Biochemist: The target is a DGC domain protein from Acetobacterium, possibly just one domain of it, and the binder is a 92-residue minibinder.

Target sequence: MINNKIGIISCSGEECLGGTISRLAVRKMMEELKPGMVSTLCLPLFIAGDGGEREFAEKYPTIAVDGCSKCCAKRAIVKYSNQVAGSVDVTEIIGEDKALEKPLSTRHLTDEHHEYVNKTAAITCQIFDDILAKQ

Starting binder: GLENMLRRSIRAANRKIREYEADPNLDDVERKILAIFKRVKKRLKKAKSEDDKKNAILELGYFYHRYRGQGELGDKAASVYSLAHIMAVPLL

Where is the site?

Structural biologist: It spans the target's Cys11 to Glu15 loop, Arg23 and Arg27, the stretch from Thr40 to Asp50, and the helix carrying Cys72 to Tyr80. Every structure and binding outcome here is predicted, and none is measured. Each design edits the best binder so far, the parent sequence, and is compared with it.

Biochemist: Take phenylalanine in place of both His85 and Val89, in binder helix 4. His85 hydrogen-bonds to target Ser12 and Gly13, and Val89 touches target Cys72. What does that do to affinity?

Structural biologist: It reduces predicted affinity, so the parent sequence stays. Both rings contact target Cys72, but the histidine's hydrogen bonds vanish. That loop may prefer a polar partner.

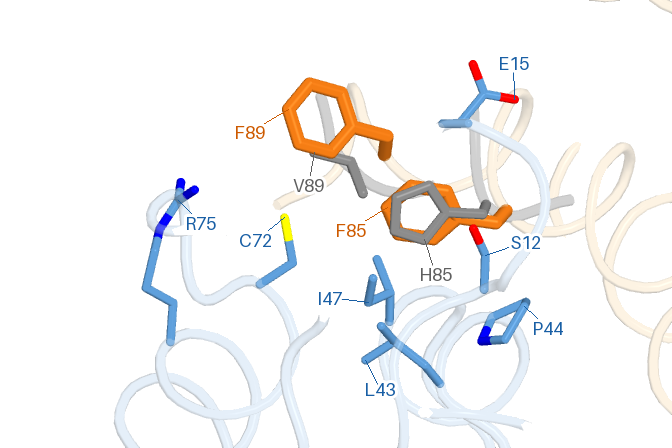
Phenylalanine at 85 and 89 near target Ser12, Leu43 and Cys72, with old side chains gray, new ones orange and target residues blue. Throughout, dashed lines are the polar contacts of just the one model drawn; the text goes by what most predictions agree on, which may be fewer bonds.

Biochemist: What happens with isoleucine in place of Leu58, which lies in helix 3 against target Leu45 and Ala48, and glutamine in place of Ala84, which rests on target Pro44?

Structural biologist: Predicted binding deteriorates sharply, and both are dropped. Ile58 trades target Ala48 for Asp50, while Gln84 still meets Pro44. A larger polar group may fit poorly against proline, though either edit could be responsible.

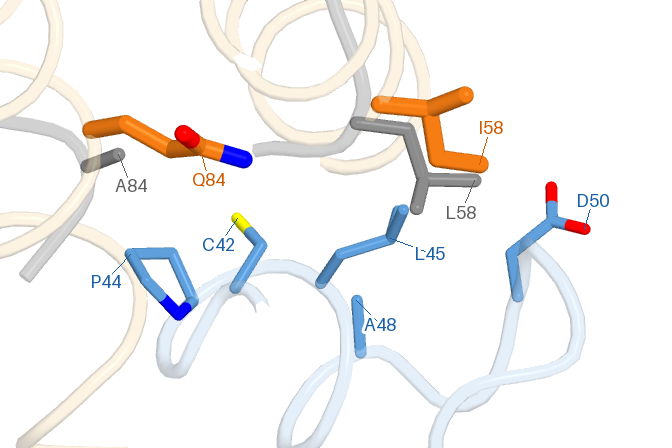
Isoleucine at 58 and glutamine at 84 with target Pro44, Leu45, Ala48 and Asp50.

Biochemist: The binder's loop residue Arg68 hydrogen-bonds to target Thr40, and its Ser82 to target Glu14 and Glu15. Do serine in place of Arg68 and lysine in place of Ser82 disrupt association?

Structural biologist: No, modelled association is about unchanged, and the parent sequence stands. Ser68 only grazes target Arg27, and Lys82 touches Glu14 without a salt bridge. The lost hydrogen bonds seem dispensable, unless the edits offset each other.

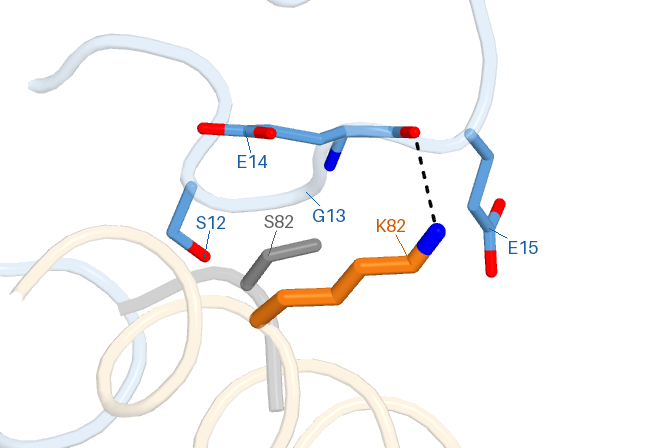
Lysine at 82 beside target Glu14 and Glu15.

Biochemist: How is the favourability of binding affected by leucine in place of Glu30, helix 2's salt-bridge partner for target Arg107, and alanine in place of Ile57, which covers target Pro44 and Ala48?

Structural biologist: It goes down steeply in the prediction, and neither is kept. The binder has no reliable placement, so new contacts cannot be read. Losing a charge pair, hydrophobic cover or both could be the cause.

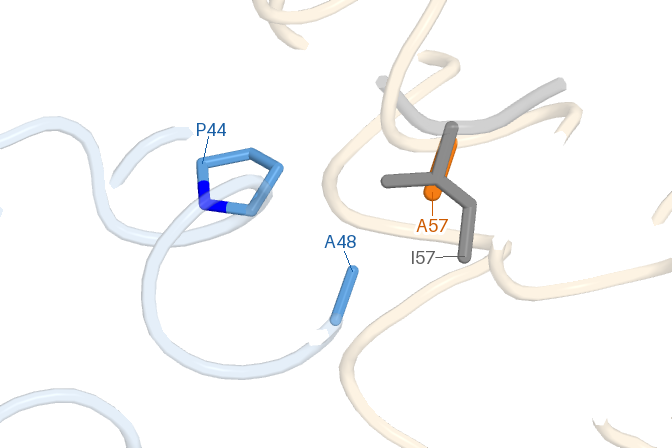
Alanine at 57 with target Pro44 and Ala48.

Biochemist: Consider valine in place of Ile86, which touches target Glu15, and phenylalanine in place of the terminal Leu92, which nestles among target Ile47, Cys72, Arg75, Ala76 and Tyr80. Favourable or unfavourable?

Structural biologist: Strongly unfavourable, as computed, so both go. Val86 still touches target Glu15. Phe92 loses target Ala76 and the backbone hydrogen bond to Lys79, suggesting that a rigid ring sits badly in this pocket.

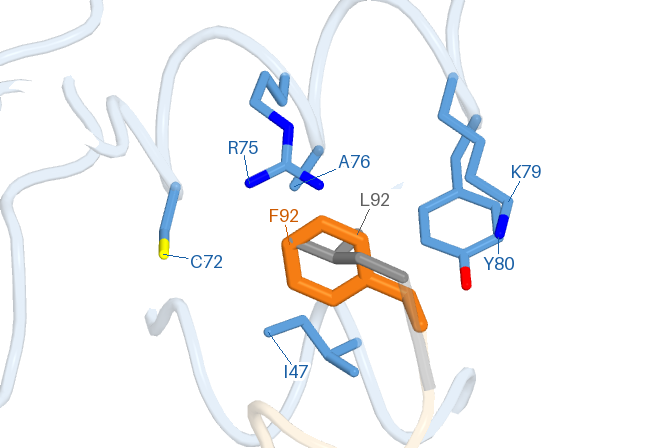
Phenylalanine at 92 among target Ile47, Cys72, Arg75, Ala76, Lys79 and Tyr80.

Biochemist: Lys53 in binder helix 3 makes no consistent target contact, while Leu58 meets target Leu45 and Ala48. With leucine in place of Lys53 and lysine in place of Leu58, how does the binder compare?

Structural biologist: It is predicted to bind better and becomes the parent sequence. Leu53 makes no consistent contact either, and Lys58 touches the same residues as the leucine did. The contacts do not explain the gain.

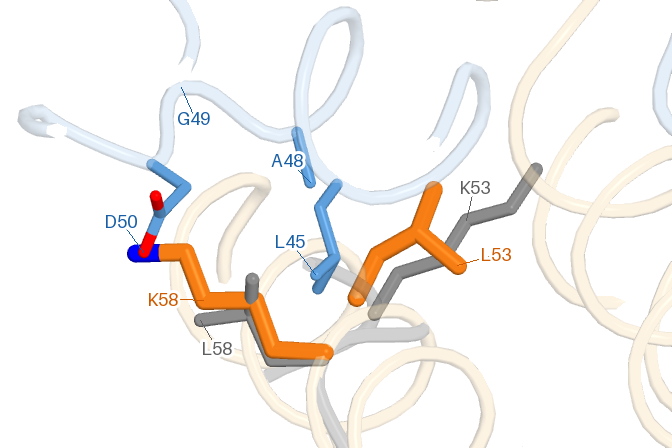
Lysine at 58 and leucine at 53, with target Leu45, Ala48 and Asp50.

Biochemist: What do tryptophan in place of Ile57, over target Pro44 and Ala48, and isoleucine in place of Leu92, in the pocket by target Cys72, do to affinity?

Structural biologist: They lower predicted affinity and are discarded. Trp57 adds target Ile47 and a hydrogen bond to the Pro44 backbone, and Ile92 keeps the leucine's contacts. However, binder Leu91 loses target Ile47, so bulk or altered branching may disturb neighbouring packing.

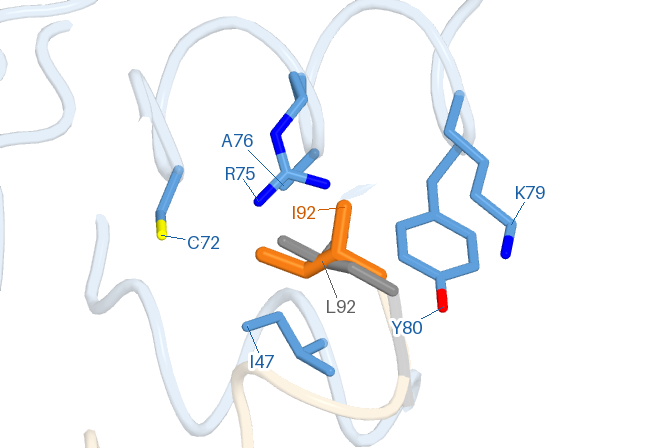
Isoleucine at 92 with target Ile47, Cys72, Arg75 and Ala76.

Biochemist: Binder Ser82 hydrogen-bonds to target Glu15, and His85 to target Ser12 and Gly13. What happens with aspartate in place of Ser82 and lysine in place of His85?

Structural biologist: Binding probably improves, and this becomes the parent sequence. Lys85 forms a salt bridge with target Glu15 and lies along Cys11 and Leu43. Asp82 hydrogen-bonds to the target's Glu14 backbone, despite sitting near the like-charged Glu15. Binder Tyr81 also gains backbone hydrogen bonds to target Ser10 and Cys11. The pair plausibly complements this acidic loop better.

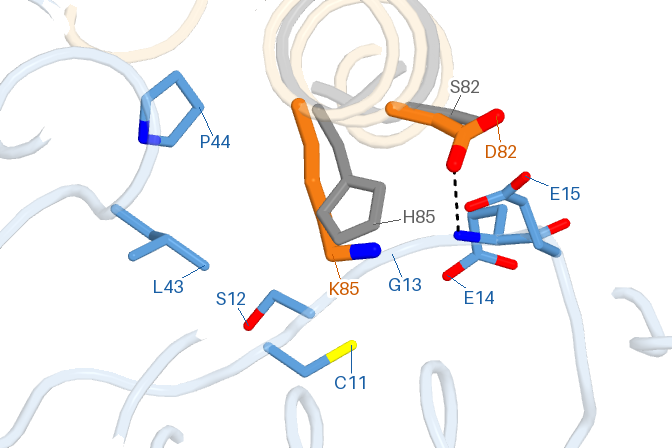
Lysine at 85 and aspartate at 82 with target Cys11, Glu14, Glu15 and Leu43.

Biochemist: Binder Lys54 touches target Ala48, and Asp75 in helix 4 forms salt bridges with target Arg23 and Arg27. Do isoleucine in place of Lys54 and threonine in place of Asp75 disrupt association?

Structural biologist: Yes, modelled association is weaker, so neither stays. Ile54 still meets target Ala48, but Thr75 merely touches Thr106. Leaving the arginines without their acidic partner is the likelier cost.

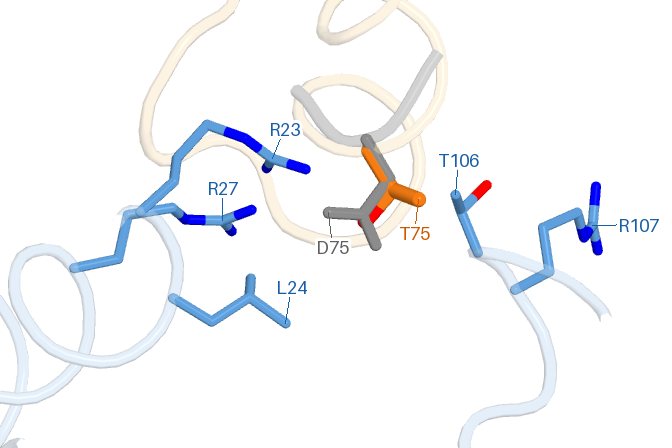
Threonine at 75 with target Arg23, Arg27 and Thr106.

Biochemist: How is favourability affected by tyrosine in place of Ile57, on target Pro44 and Ala48, and valine in place of His65, which only brushes target Cys42, Leu45 and Glu53 from helix 3?

Structural biologist: It goes down in the model, and the parent sequence holds. Val65 settles on target Cys42, and Tyr57 adds a hydrogen bond to the Ala48 backbone. As in the tryptophan design, binder Leu91 loses target Ile47, hinting that a ring at 57 crowds this patch.

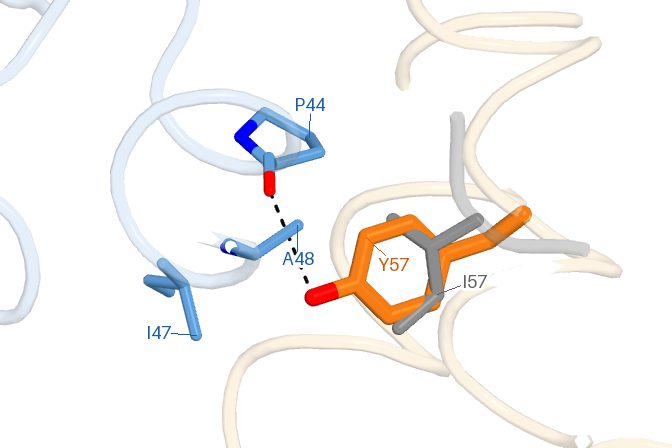
Tyrosine at 57 with target Pro44, Ile47 and Ala48.

Biochemist: Is it favourable or unfavourable to have valine in place of Ile57, again at target Pro44 and Ala48, and isoleucine in place of Leu91, against target Ile47?

Structural biologist: Neither; the prediction looks neutral, and the parent sequence is retained. Both keep those contacts, so similar aliphatic side chains appear to serve equally well.

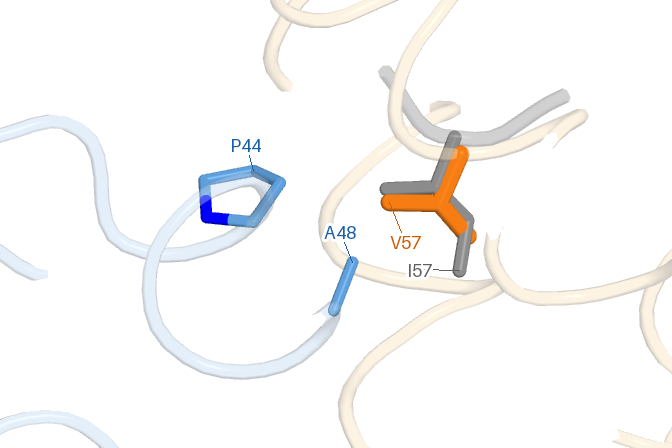
Valine at 57 against target Pro44 and Ala48.

Biochemist: Binder Asp75 pairs with target Arg23 and Arg27, and Asp82 bonds to the target's Glu14 backbone. How does the binder compare with lysine in place of Asp75 and glutamate in place of Asp82?

Structural biologist: It is predicted to bind far worse, and both are rejected. Neither new residue holds a lasting contact. Lysine is presumably repelled by the arginines, and glutamate may be too long for the aspartate's backbone bond.

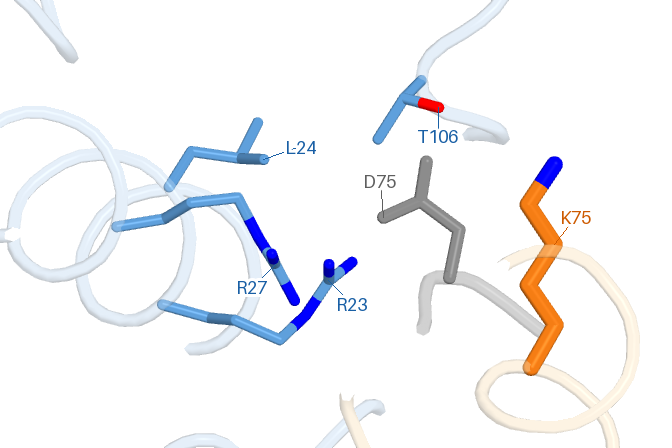
Lysine at 75 with target Arg23, Arg27 and Thr106.

Biochemist: What do arginine in place of Lys58, on target Leu45 and Ala48, and isoleucine in place of Leu91, on target Ile47, do to affinity?

Structural biologist: They leave predicted affinity about where it is, so neither is adopted. Both preserve the packing, and Arg58 adds a hydrogen bond to the target's Ala48 backbone. The two long, basic side chains seem interchangeable here.

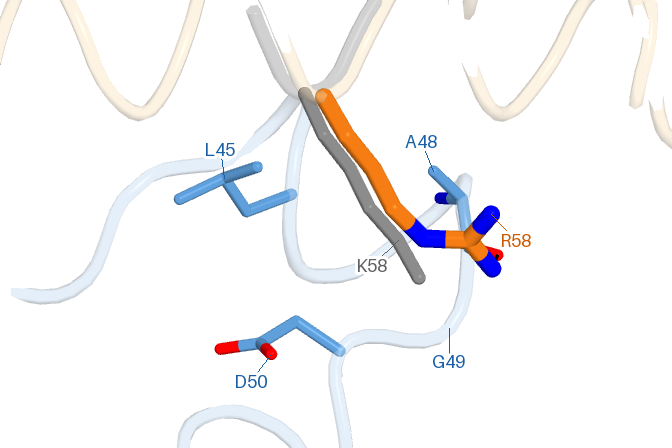
Arginine at 58 with target Leu45, Ala48 and Asp50.

Biochemist: What happens with tyrosine in place of Lys58, at target Leu45 and Ala48, and asparagine in place of Tyr81, which hydrogen-bonds to the target backbone at Ser10, Cys11 and Leu43?

Structural biologist: Binding probably stays level, and the parent sequence remains. Tyr58 bonds to the target's Ala48 backbone and touches Asp50. Asn81 retains only target Pro44, and binder Lys85 loses its salt bridge while gaining target Cys72. The contacts do not explain why such losses cost so little.

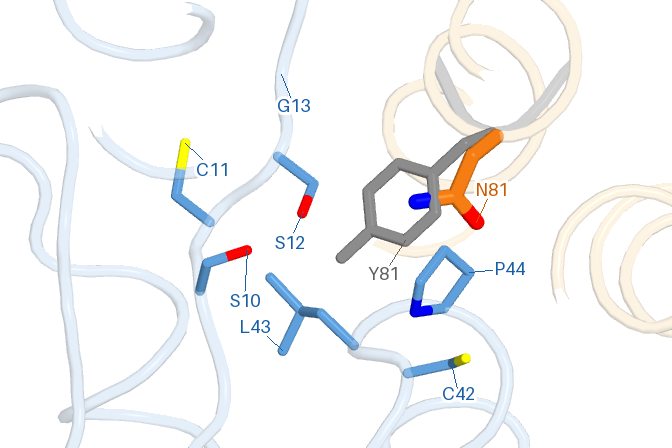
Asparagine at 81 with target Ser10, Cys11, Leu43 and Pro44.

Biochemist: Binder His65 skims target Cys42, while Tyr81 lies against target Cys11, Ser12, Cys42 and Pro44. Do valine in place of His65 and histidine in place of Tyr81 disrupt association?

Structural biologist: No, association is predicted to be promoted, giving a new parent sequence. Val65 packs against target Cys42, and His81 touches Ser12 and Pro44 while bonding to the Ser12 backbone. The smaller ring may fit well with valine covering the cysteine. Val65 also appears in the weaker Tyr57 design, so neither edit earns sole credit.

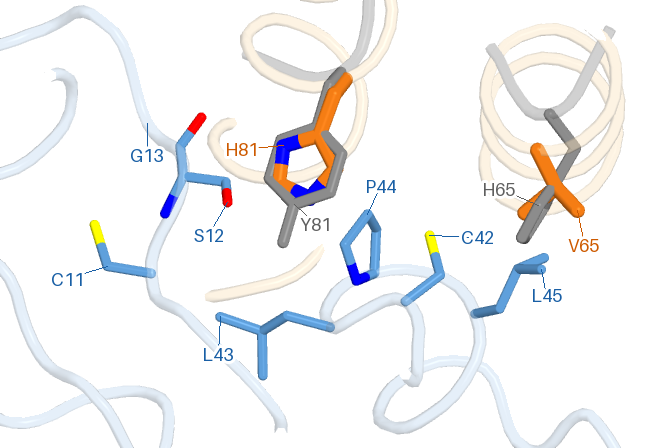
Histidine at 81 and valine at 65 with target Ser12, Cys42 and Pro44.

Biochemist: How is favourability affected by phenylalanine in place of Tyr62, which touches target Leu45 and hydrogen-bonds to Asp50, and leucine in place of Ala88, which sits on target Pro44 and Ile47?

Structural biologist: Computed favourability falls a long way, and both are dropped. Phe62 keeps target Leu45 but lacks the hydroxyl for Asp50. Leu88 reaches target Leu43, while binder Lys85 loses Leu43 and Cys11. Crowding and the missing hydrogen bond could both contribute.

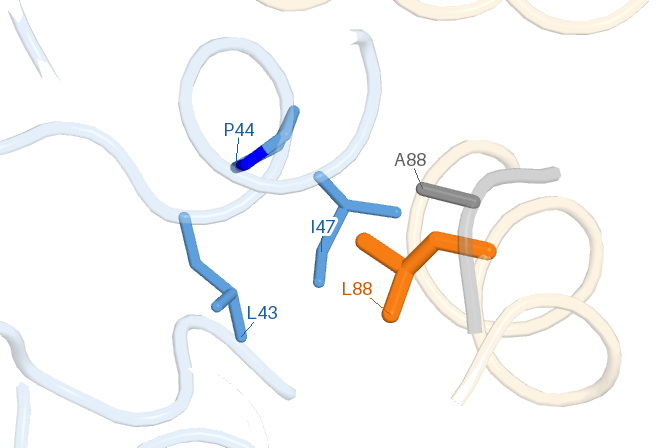
Leucine at 88 with target Leu43, Pro44 and Ile47.

Biochemist: Is alanine in place of Val89, on target Cys72, together with glutamine in place of Leu91, on target Ile47, favourable or unfavourable?

Structural biologist: Very unfavourable in the prediction, so neither is kept. Ala89 loses target Cys72 and scarcely reaches Ile47. Gln91 keeps its contacts but sets a polar amide against target Ile47. Both plausibly weaken the hydrophobic packing.

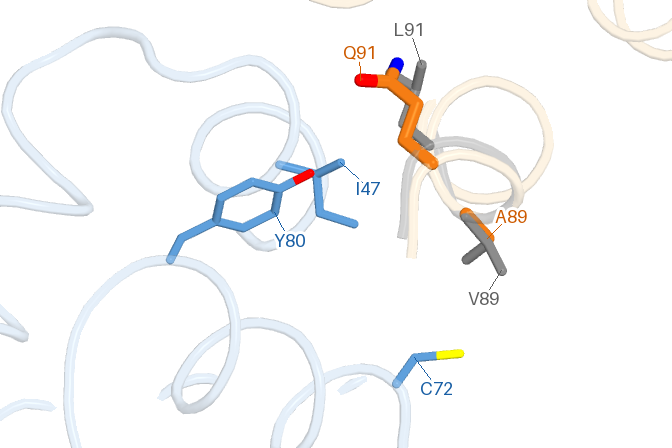
Glutamine at 91 and alanine at 89 with target Ile47, Cys72 and Tyr80.

Biochemist: Which design is best overall?

Structural biologist: The one carrying Leu53, Lys58, Val65, His81, Asp82 and Lys85. It is predicted to bind far better than the starting binder, with a confidently modelled interface.

Final binder: GLENMLRRSIRAANRKIREYEADPNLDDVERKILAIFKRVKKRLKKAKSEDDLKNAIKELGYFYVRYRGQGELGDKAASVHDLAKIMAVPLL

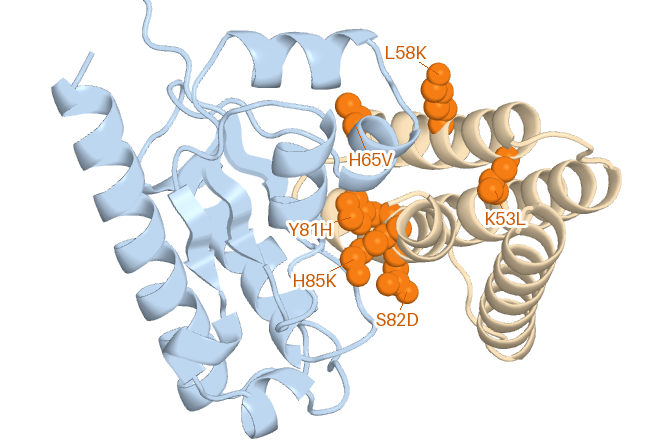
The final complex, with the target pale blue, the binder pale orange and side chains that differ from the start as orange spheres.

Biochemist: What does this target want from a binder?

Structural biologist: The predictions favour snug hydrophobic packing flanked by matched charges, although paired edits leave individual contributions uncertain. Around target Pro44, Ile47 and Cys72, they favour isoleucine or valine at binder position 57, alanine at 84 and 88, valine at 89, leucine or isoleucine at 91 and leucine at 92.

Among the polar contacts, they favour binder Asp75 facing the target's Arg23 and Arg27, Tyr62 reaching target Asp50, and Asp82 with Lys85 at the target's acidic loop. Binder His81 with Val65 suits target Ser12 and Cys42, and 58 accepts lysine or arginine.

They argue against rings at binder positions 57, 85, 89 and 92, larger residues at 84 and 88, stripping hydrophobic bulk from the interface, and removing or reversing the charge at 75. Extra contacts alone do not reliably improve predicted binding.